# Editing a helical minibinder against a bacteriophage protein

The binder covers a surface where a hydrophobic patch, formed by a helix and neighboring strands, is bordered by charged side chains and loops with exposed backbone. This surface belongs to the target, a bacteriophage protein from Pseudomonadota, possibly a single domain of it.

Target sequence: MISLKPLIEHLTPKPAGFDGLWFRQVAGAAEFARIRPEALPLPACWIVRAADKVQHAGERAENVTLAFDVVIAIENVRSHAQGETDDTLLKYRQAVKALLLGWEIEADIKPIKFGGGQVLEYTDGDLYWRDRYGFEALITNYLPDPPAFDRLNYVGEKL

Starting minibinder, 82 residues: DEALRSYASALYRAAKRNASPKEAKKLRDFRHDLIAVLIVADAEDVSEEEERAFRRVMRRLYRRRFGELPAEFRSDDDDDDD

Structure prediction before any mutation:
């Protein structure tokens, strides 16, 4: 199991050359559940671990594909044209991709790959977008992540 | 995925339709609850069983904040209990 903390640390500082306001918060999904809605520090970015995929390496180790989601939240300014909100999202998505794509978190971890994205929520308020990323790692004592149902029970306990 | 987002959106719209102006905080908190569920549940390969479980949680969250489910969702509750 590989910690997501390096991802959070890597995404927290404003990248050189980024024009405008960077994420006010980069954190794990548990922090979203703890923050009251009126106190959300937008724009924000939350990292969520997704299910693992395991393939045998044919030797003494398992080759594991680990996936995580980058959830980007931005303020939806209703007085602006729809294109401005989409352009703002694209700016953040591109900056995150530039920081992650091809990055090797640790020496034994393959470069991060992009797996696509989709809207998570776009109603009455702020825009939430999800981009999927993944990487491969060789591990000897693999323990799979719990299914989504178990993660939902975890979130339910925090709410 | 898109099915869970659509379900969450439908529950939120029902809450918005039924909430009084005095319940604005409950509505905001419910929207936050639903987004928290979607953040955890939004995987490309959610099984039908997992989707039903997430739907049940969304209905439970609605009941916790507003009491009774909207009429269009009440039959779902009985069928999805495990």
């Amino acid at each position: 199991m590989i910690s997501l903390k390096p991802l959070i640390e890597h995404l927290t500082p404003k990248p050189a050359g980024f024009d405008g306001l960077w994420f006010r918060q980069v954190a794990g999904a548990a922090e979203f559940a703890r923050i009251r809605p009126e106190a959300l520090p937008l724009p924000a970015c939350w990292i969520v671990r997704a299910a693992d995929k395991v393939q045998h390496a044919g030797e003494r180790a398992e080759n594991v594909t680990l996936a995580f989601d980058v959830v980007i939240a931005i303020e939806n300014v209703r007085s602006h044209a729809q294109g401005e909100t989409d352009d703002t999202l694209l700016k953040y998505r591109q900056a995150v991709k530039a920081l992650l794509l091809g990055w090797e978190i640790e020496a034994d971890i393959k470069p991060i790959k992009f797996g696509g994205g989709q809207v998570l929520e776009y109603t009455d308020g702020d825009l939430y977008w999800r981009d999927r990323y993944g990487f491969e790692a060789l591990i000897t004592n693999y323990l799979p992540d719990p299914p989504a149902f178990d993660r939902l029970n975890y979130v339910g306990e925090k709410l | 995925d898109e099915a869970l987002r659509s379900y969450a959106s439908a529950l939120y719209r029902a809450a918005k339709r039924n909430a009084s102006p005095k319940e604005a905080k409950k509505l905001r908190d419910f929207r936050h609850d639903l987004i928290a569920v979607l953040i955890v549940a939004d995987a490309e390969d959610v099984s039908e069983e997992e989707e039903r479980a997430f739907r049940r949680v969304m209905r439970r969250l609605y009941r916790r904040r507003f009491g009774e489910l909207p009429a269009e969702f009440r039959s779902d509750d009985d069928d999805d209990d495990d």

Nothing here is measured in an experiment: all structures and binding effects are computational predictions. Each variant edits the current lead, the best binder so far, and is compared with it.

## 1. D45Y

D45Y: keep or toss, binding-wise? Toss; predicted binding worsens. Binder D45 lies in a loop and only grazes target K53, yet the tyrosine variant cannot be placed reliably on the target. So faint a contact does not explain the loss.

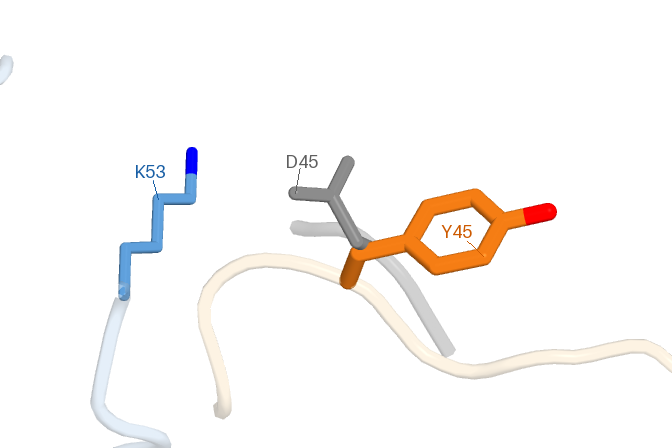
D45Y beside target K53, overlaid on the earlier design's pose, with the old side chain gray, the new one orange and target residues blue. Dashes in these pictures mark polar contacts in a single prediction; only those that persist from model to model count as bonds in the text.

## 2. R5Y and R31Y

Should R5Y and R31Y go into affinity maturation? No; they are predicted to undermine binding. In binder helix 1, R5 rests against target V119 and L120 and hydrogen-bonds to the V119 backbone. In helix 2, R31 bonds to the backbone of target T123 and D126. The variant has no dependable bound model. Tyrosine may be unable to reproduce arginine's flexible reach and multiple donors, though neither edit is tested alone.

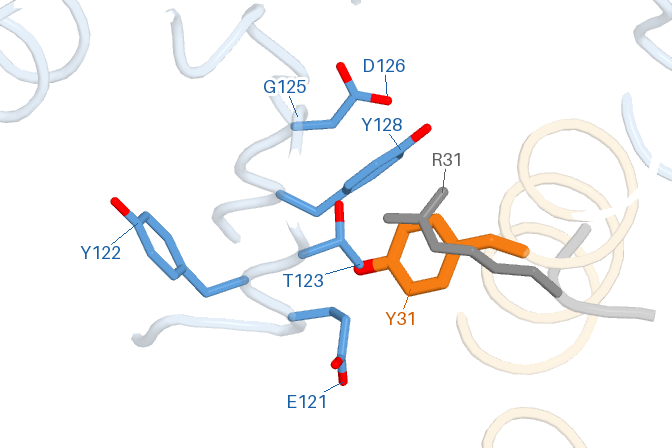
R31Y among target E121, T123, D126 and Y128.

## 3. V40E and F54W

Do V40E and F54W impair binding to the target? Yes, modelled binding is impaired. Binder V40 in helix 2 touches target V155, while F54 in helix 3 has no lasting partner on the target. Putting a charge at a hydrophobic contact could be costly, but the new binding geometry is uncertain and the tryptophan may contribute.

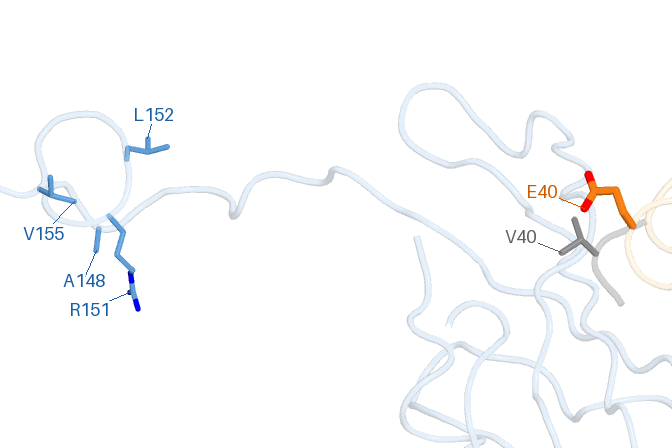
V40E near target A148, R151, L152 and V155.

## 4. R5K and K16H

Is binding better after R5K and K16H, or not? Not. It is predicted to be worse. Both sites lie in binder helix 1, where R5 bonds to the backbone of target V119 and K16 forms a salt bridge with target D124. Lysine offers less hydrogen bonding than arginine, and histidine is mostly uncharged. Either could matter, but no trustworthy complex emerges to show which.

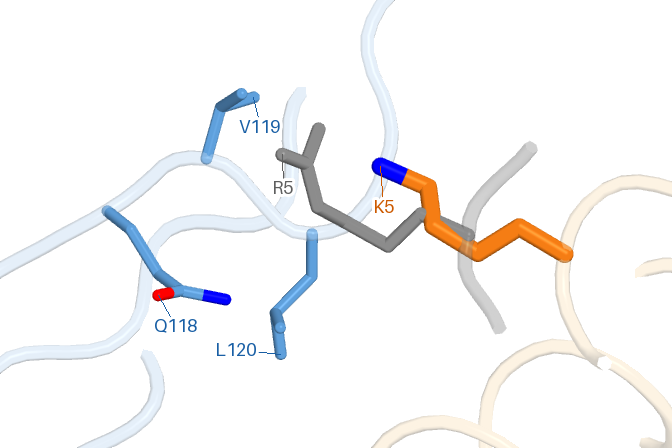
R5K beside target Q118, V119 and L120.

## 5. D42Q and E44I

D42Q with E44I: keep or toss? Toss; computed binding worsens. Near the end of binder helix 2, D42 leans on target L120 and pairs with target R130, while E44 only brushes target R132. The edits remove both negative charges beside these arginines. The variant's placement is unresolved, so the cause remains open.

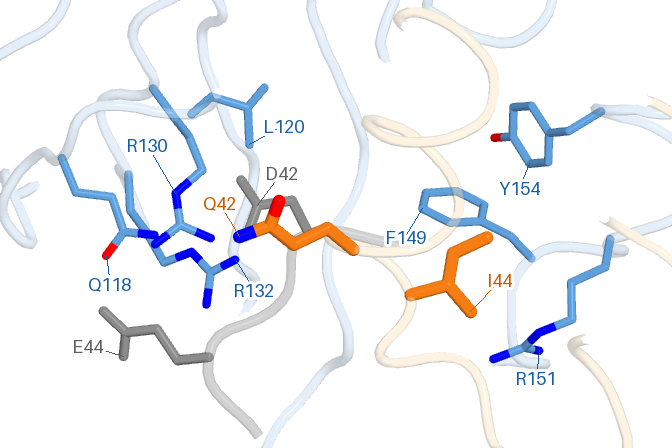
D42Q and E44I with target L120, R130 and R132.

## 6. H32Y, E44D, A53V and R64M

Should H32Y, E44D, A53V and R64M go forward? No; the prediction is weaker binding, with no clear bound arrangement. Binder H32 in helix 2 nestles among target F32, P37 and L40 and hydrogen-bonds to the backbone of F32 and I35. Binder E44 and the helix 3 residues A53 and R64 make little or no contact. A tyrosine too large for the histidine's niche is therefore the likeliest, though unproven, cause.

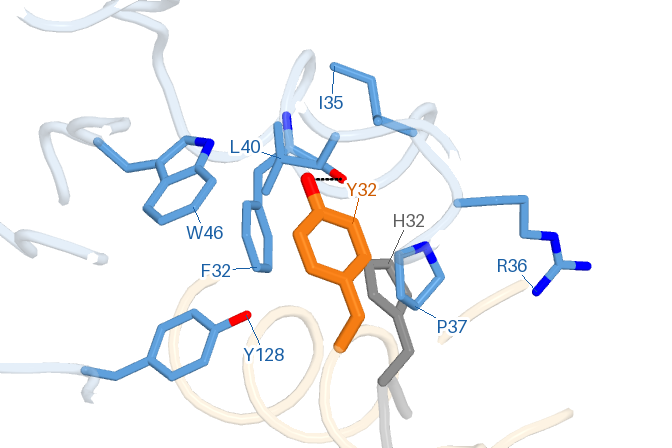
H32Y among target F32, I35, P37 and L40.

## 7. R28I, D33I, I39L and D45M

Do R28I, D33I, I39L and D45M impair binding? Yes, they are expected to. In binder helix 2, R28 lies against target P37 and pairs with target E38, while I39 fits against target F32, V48 and V71. Binder D33 and D45 hardly engage. Losing the salt bridge or reshaping the hydrophobic fit could be responsible, but the variant yields no reliable contacts to inspect.

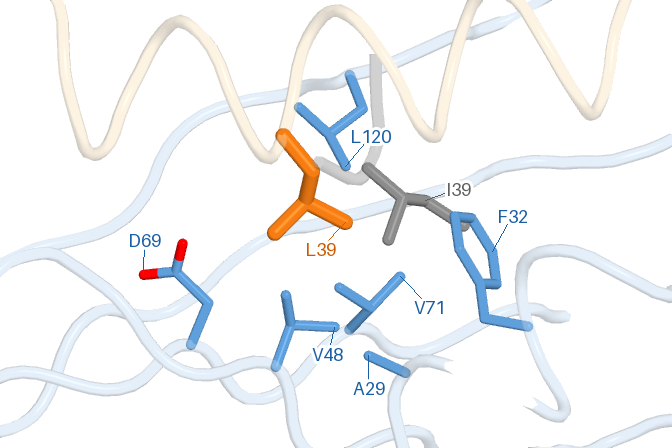
I39L facing target F32, V48, V71 and L120.

## 8. V57L

Is binding better after V57L, or not? Not better; it is predicted to be about unchanged. In binder helix 3, the longer leucine reaches target L152, where valine has no consistent contact. Meanwhile, binder D42 loses its backbone hydrogen bond to target R130, perhaps offsetting the gain. The starting design remains the current lead.

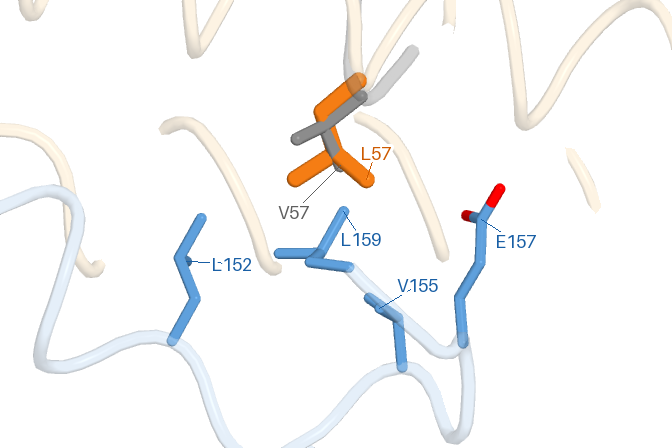
V57L near target L152, V155, E157 and L159.

## 9. A36Y

A36Y: keep or toss? Keep; predicted binding improves. In binder helix 2, alanine touches target F32, whereas tyrosine covers both F32 and A33. Elsewhere, binder D42 gains a salt bridge with target R132 and loses its backbone bond to target R130. This lone edit earns the credit, probably because its ring buries more of the target helix, and it enters the current lead.

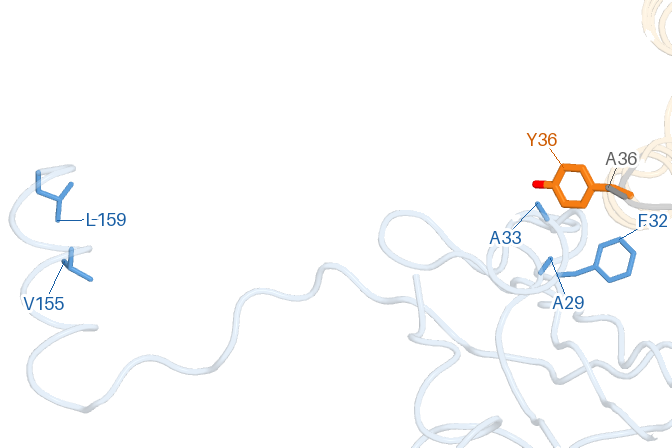
A36Y beside target A29, F32 and A33.

## 10. D42E and E44Q

Should D42E and E44Q go into affinity maturation? Yes; they boost modelled binding, and both are carried forward. Binder D42 sits close to target D69, a like charge. Glutamate avoids that encounter and retains the L120 contact and R130 salt bridge on the target, though the Q118 hydrogen bond and R132 salt bridge disappear. Binder Q44 settles against target A51 and A148, where E44 only skims A51. Reduced repulsion, closer packing or both may help.

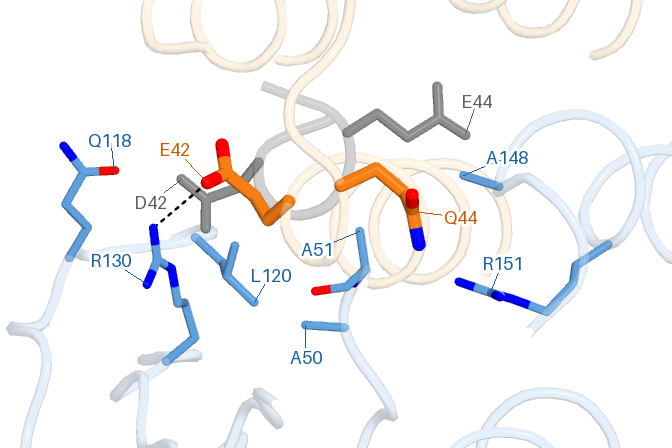
D42E and E44Q with target A51, L120, R130 and A148.

## 11. S9R, D29S, E42A and V46A

Do S9R, D29S, E42A and V46A impair binding? No, they improve it in the prediction, and all join the current lead. In binder helix 1, S9 scarcely reaches target T123, whereas R9 lies against target Y122. D29S removes a helix 2 negative charge near target E38. Binder A42 gives up target L120 and R130 but keeps its backbone bond to target R132. Loop position 46 stays disengaged. Added contact and relieved repulsion plausibly outweigh the losses, but the credit cannot be divided.

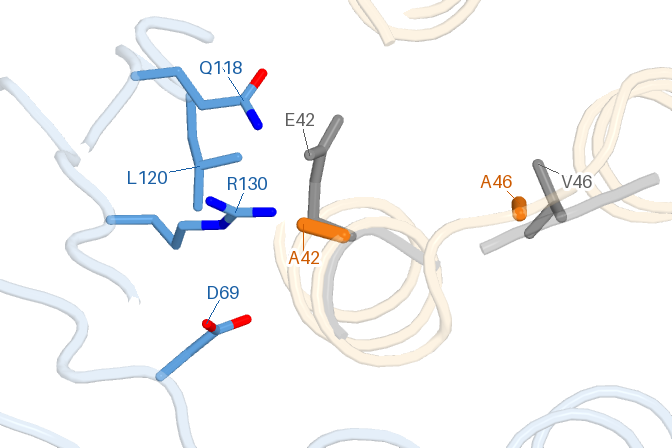
E42A and V46A with target D69, Q118, L120 and R130.

## 12. I39M and L69V

Is binding better after I39M and L69V, or not? Not. It is predicted to be far worse, with no convincing complex. Binder L69 is a loop residue without a stable target contact, whereas I39 sits on the hydrophobic patch of target F32, V48 and V71. Suspicion falls on methionine, which is longer and more flexible than the branched isoleucine.

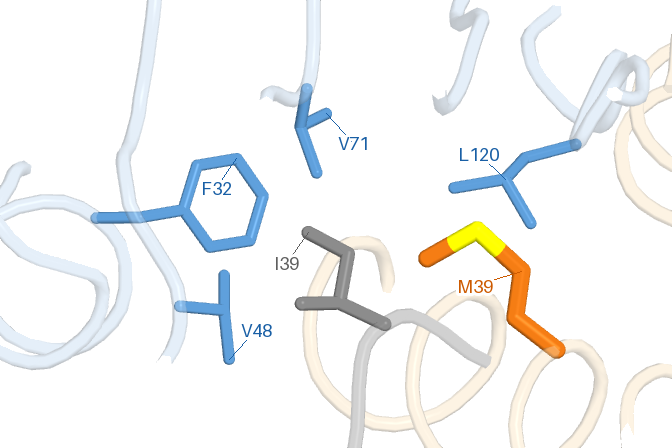
I39M overlaid on the earlier design's pose, with target F32, V48, V71 and L120.

## 13. R31K and F54Y

R31K with F54Y: keep or toss? Either. Computed binding is about the same, so the current lead stands. Binder R31 here only grazes the target's Y122 to D124 stretch, while K31 touches T123 and bonds to its backbone. Binder Y54 newly reaches target L152. Binder Y36 and Q44 also gain contacts, and H32 loses target L40. Extra contacts evidently need not improve the prediction.

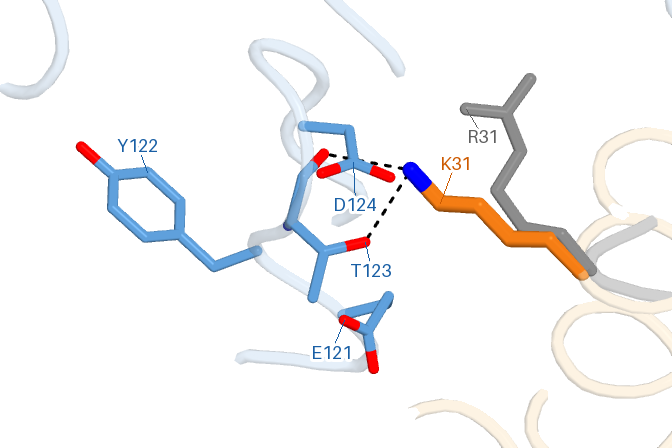
R31K beside target E121, Y122, T123 and D124.

## 14. K22S and R31K

Should K22S and R31K go into affinity maturation? Optional; predicted binding seems unaffected, and neither is carried forward. Binder loop position 22 has no persistent target contact before or after. K31 again bonds to the backbone of target T123 and rests against target E121 and T123. Lysine appears to be an adequate substitute in this setting.

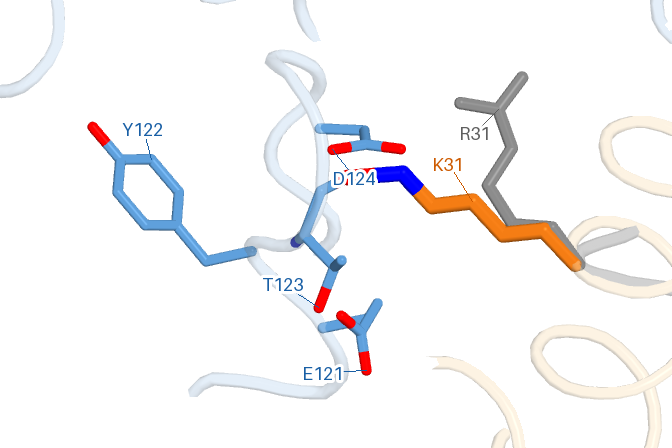
R31K with the target stretch from E121 to D124.

## 15. I39M and A43V

Do I39M and A43V impair binding? Yes, severely, according to the prediction, which finds no secure placement. Binder A43 lies a helical turn beyond I39, touches target V48 and shares a backbone hydrogen bond with target A51. Valine may crowd that close approach. Another large loss involving I39M strengthens the case against methionine, although both variants carry a second edit.

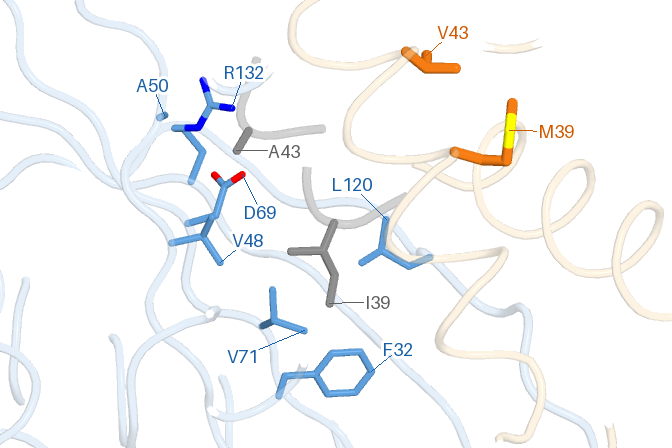
A43V and I39M overlaid on the earlier design's pose, with target F32, V48, A50 and V71.

## 16. R28L and F30L

Is binding better after R28L and F30L, or not? Better, yes, as modelled, and both helix 2 edits enter the current lead. Binder L28 meets target P37, as arginine does, while position 30 stays off the interface. Binder R5 gains contact with target V119. Leucine may better suit proline's nonpolar ring, though F30L could help indirectly.

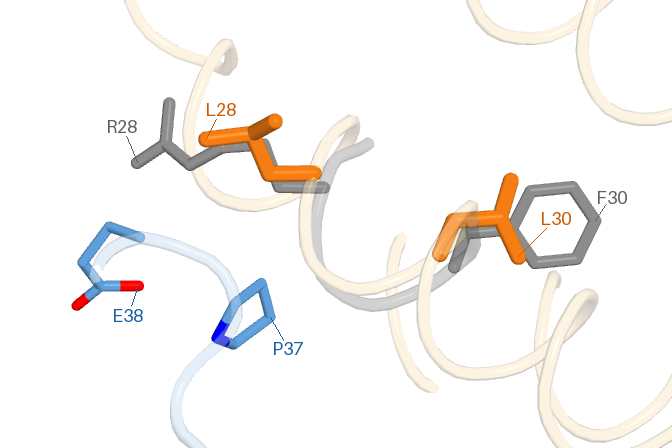
R28L and F30L with target P37 and E38.

## 17. D1H and A42E

D1H with A42E: keep or toss? Toss; expected binding worsens. At the binder's N terminus, histidine loses D1's hydrogen bond to target Q118. Binder E42 recovers target L120 and the R130 salt bridge, but R5 loses its packing against target V119 and R9 its hydrogen bond to target T123. The restored contacts apparently do not compensate for a looser helix 1.

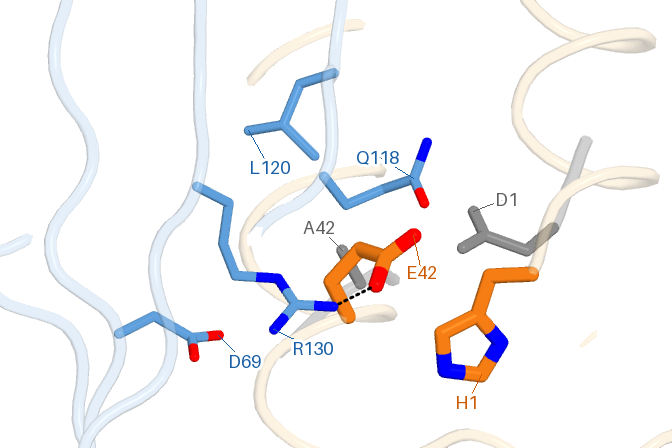
A42E and D1H with target D69, Q118, L120 and R130.

## 18. L28A and R31K

Should L28A and R31K go forward? No; they are predicted to undermine binding greatly. Binder A28 hardly reaches target P37. K31 trades arginine's hydrogen bonds to the backbone of target T123 and D126 for a D126 salt bridge. Binder R5 and R9 also lose bonds to target Q118 and T123. Since R31K is tolerated earlier, L28A is the stronger suspect, although arginine may matter more in this lead.

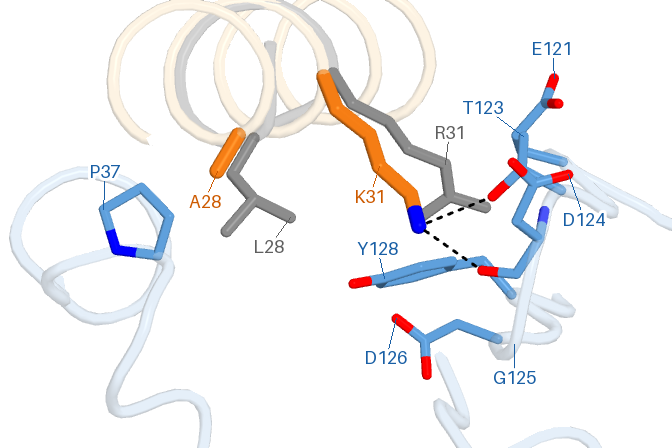
R31K and L28A with target P37, T123 and D126.

## What this target wants from a binder

Variant 16 is the best design overall, with far better predicted binding than the start. It carries S9R, R28L, D29S, F30L, A36Y, D42A, E44Q and V46A.

Final sequence: DEALRSYARALYRAAKRNASPKEAKKLLSLRHDLIYVLIVAAAQDASEEEERAFRRVMRRLYRRRFGELPAEFRSDDDDDDD

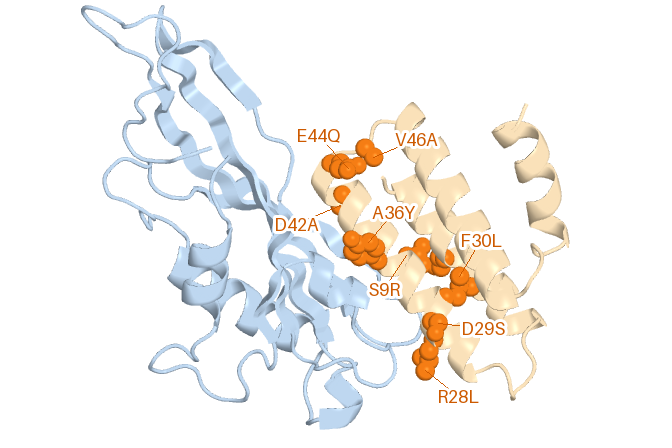
The final complex, with the target pale blue, the binder pale orange and side chains that differ from the start as orange spheres.

The predictions favor an interface centered on binder helix 2. I35 and I39 cover the hydrophobic patch around target F32, H32 bonds to nearby target backbone, and a small A43 sits close to target V48. Tyrosine at binder position 36 is the only gain traced to a single edit. Position 28 appears to need enough nonpolar bulk to cover target P37.

Around this core, the models favor polar contacts: binder D1 and R5 with target Q118, and binder R9, K16 and R31 with the target loop from T123 to D126. Alanine suffices at binder position 42, whose backbone bonds to target R132.

The predictions discourage methionine at binder position 39, alanine at 28, extra bulk at 32 or 43, and acidic groups close to target E38 or D69. These warnings all come from combined edits, so each remains an inference.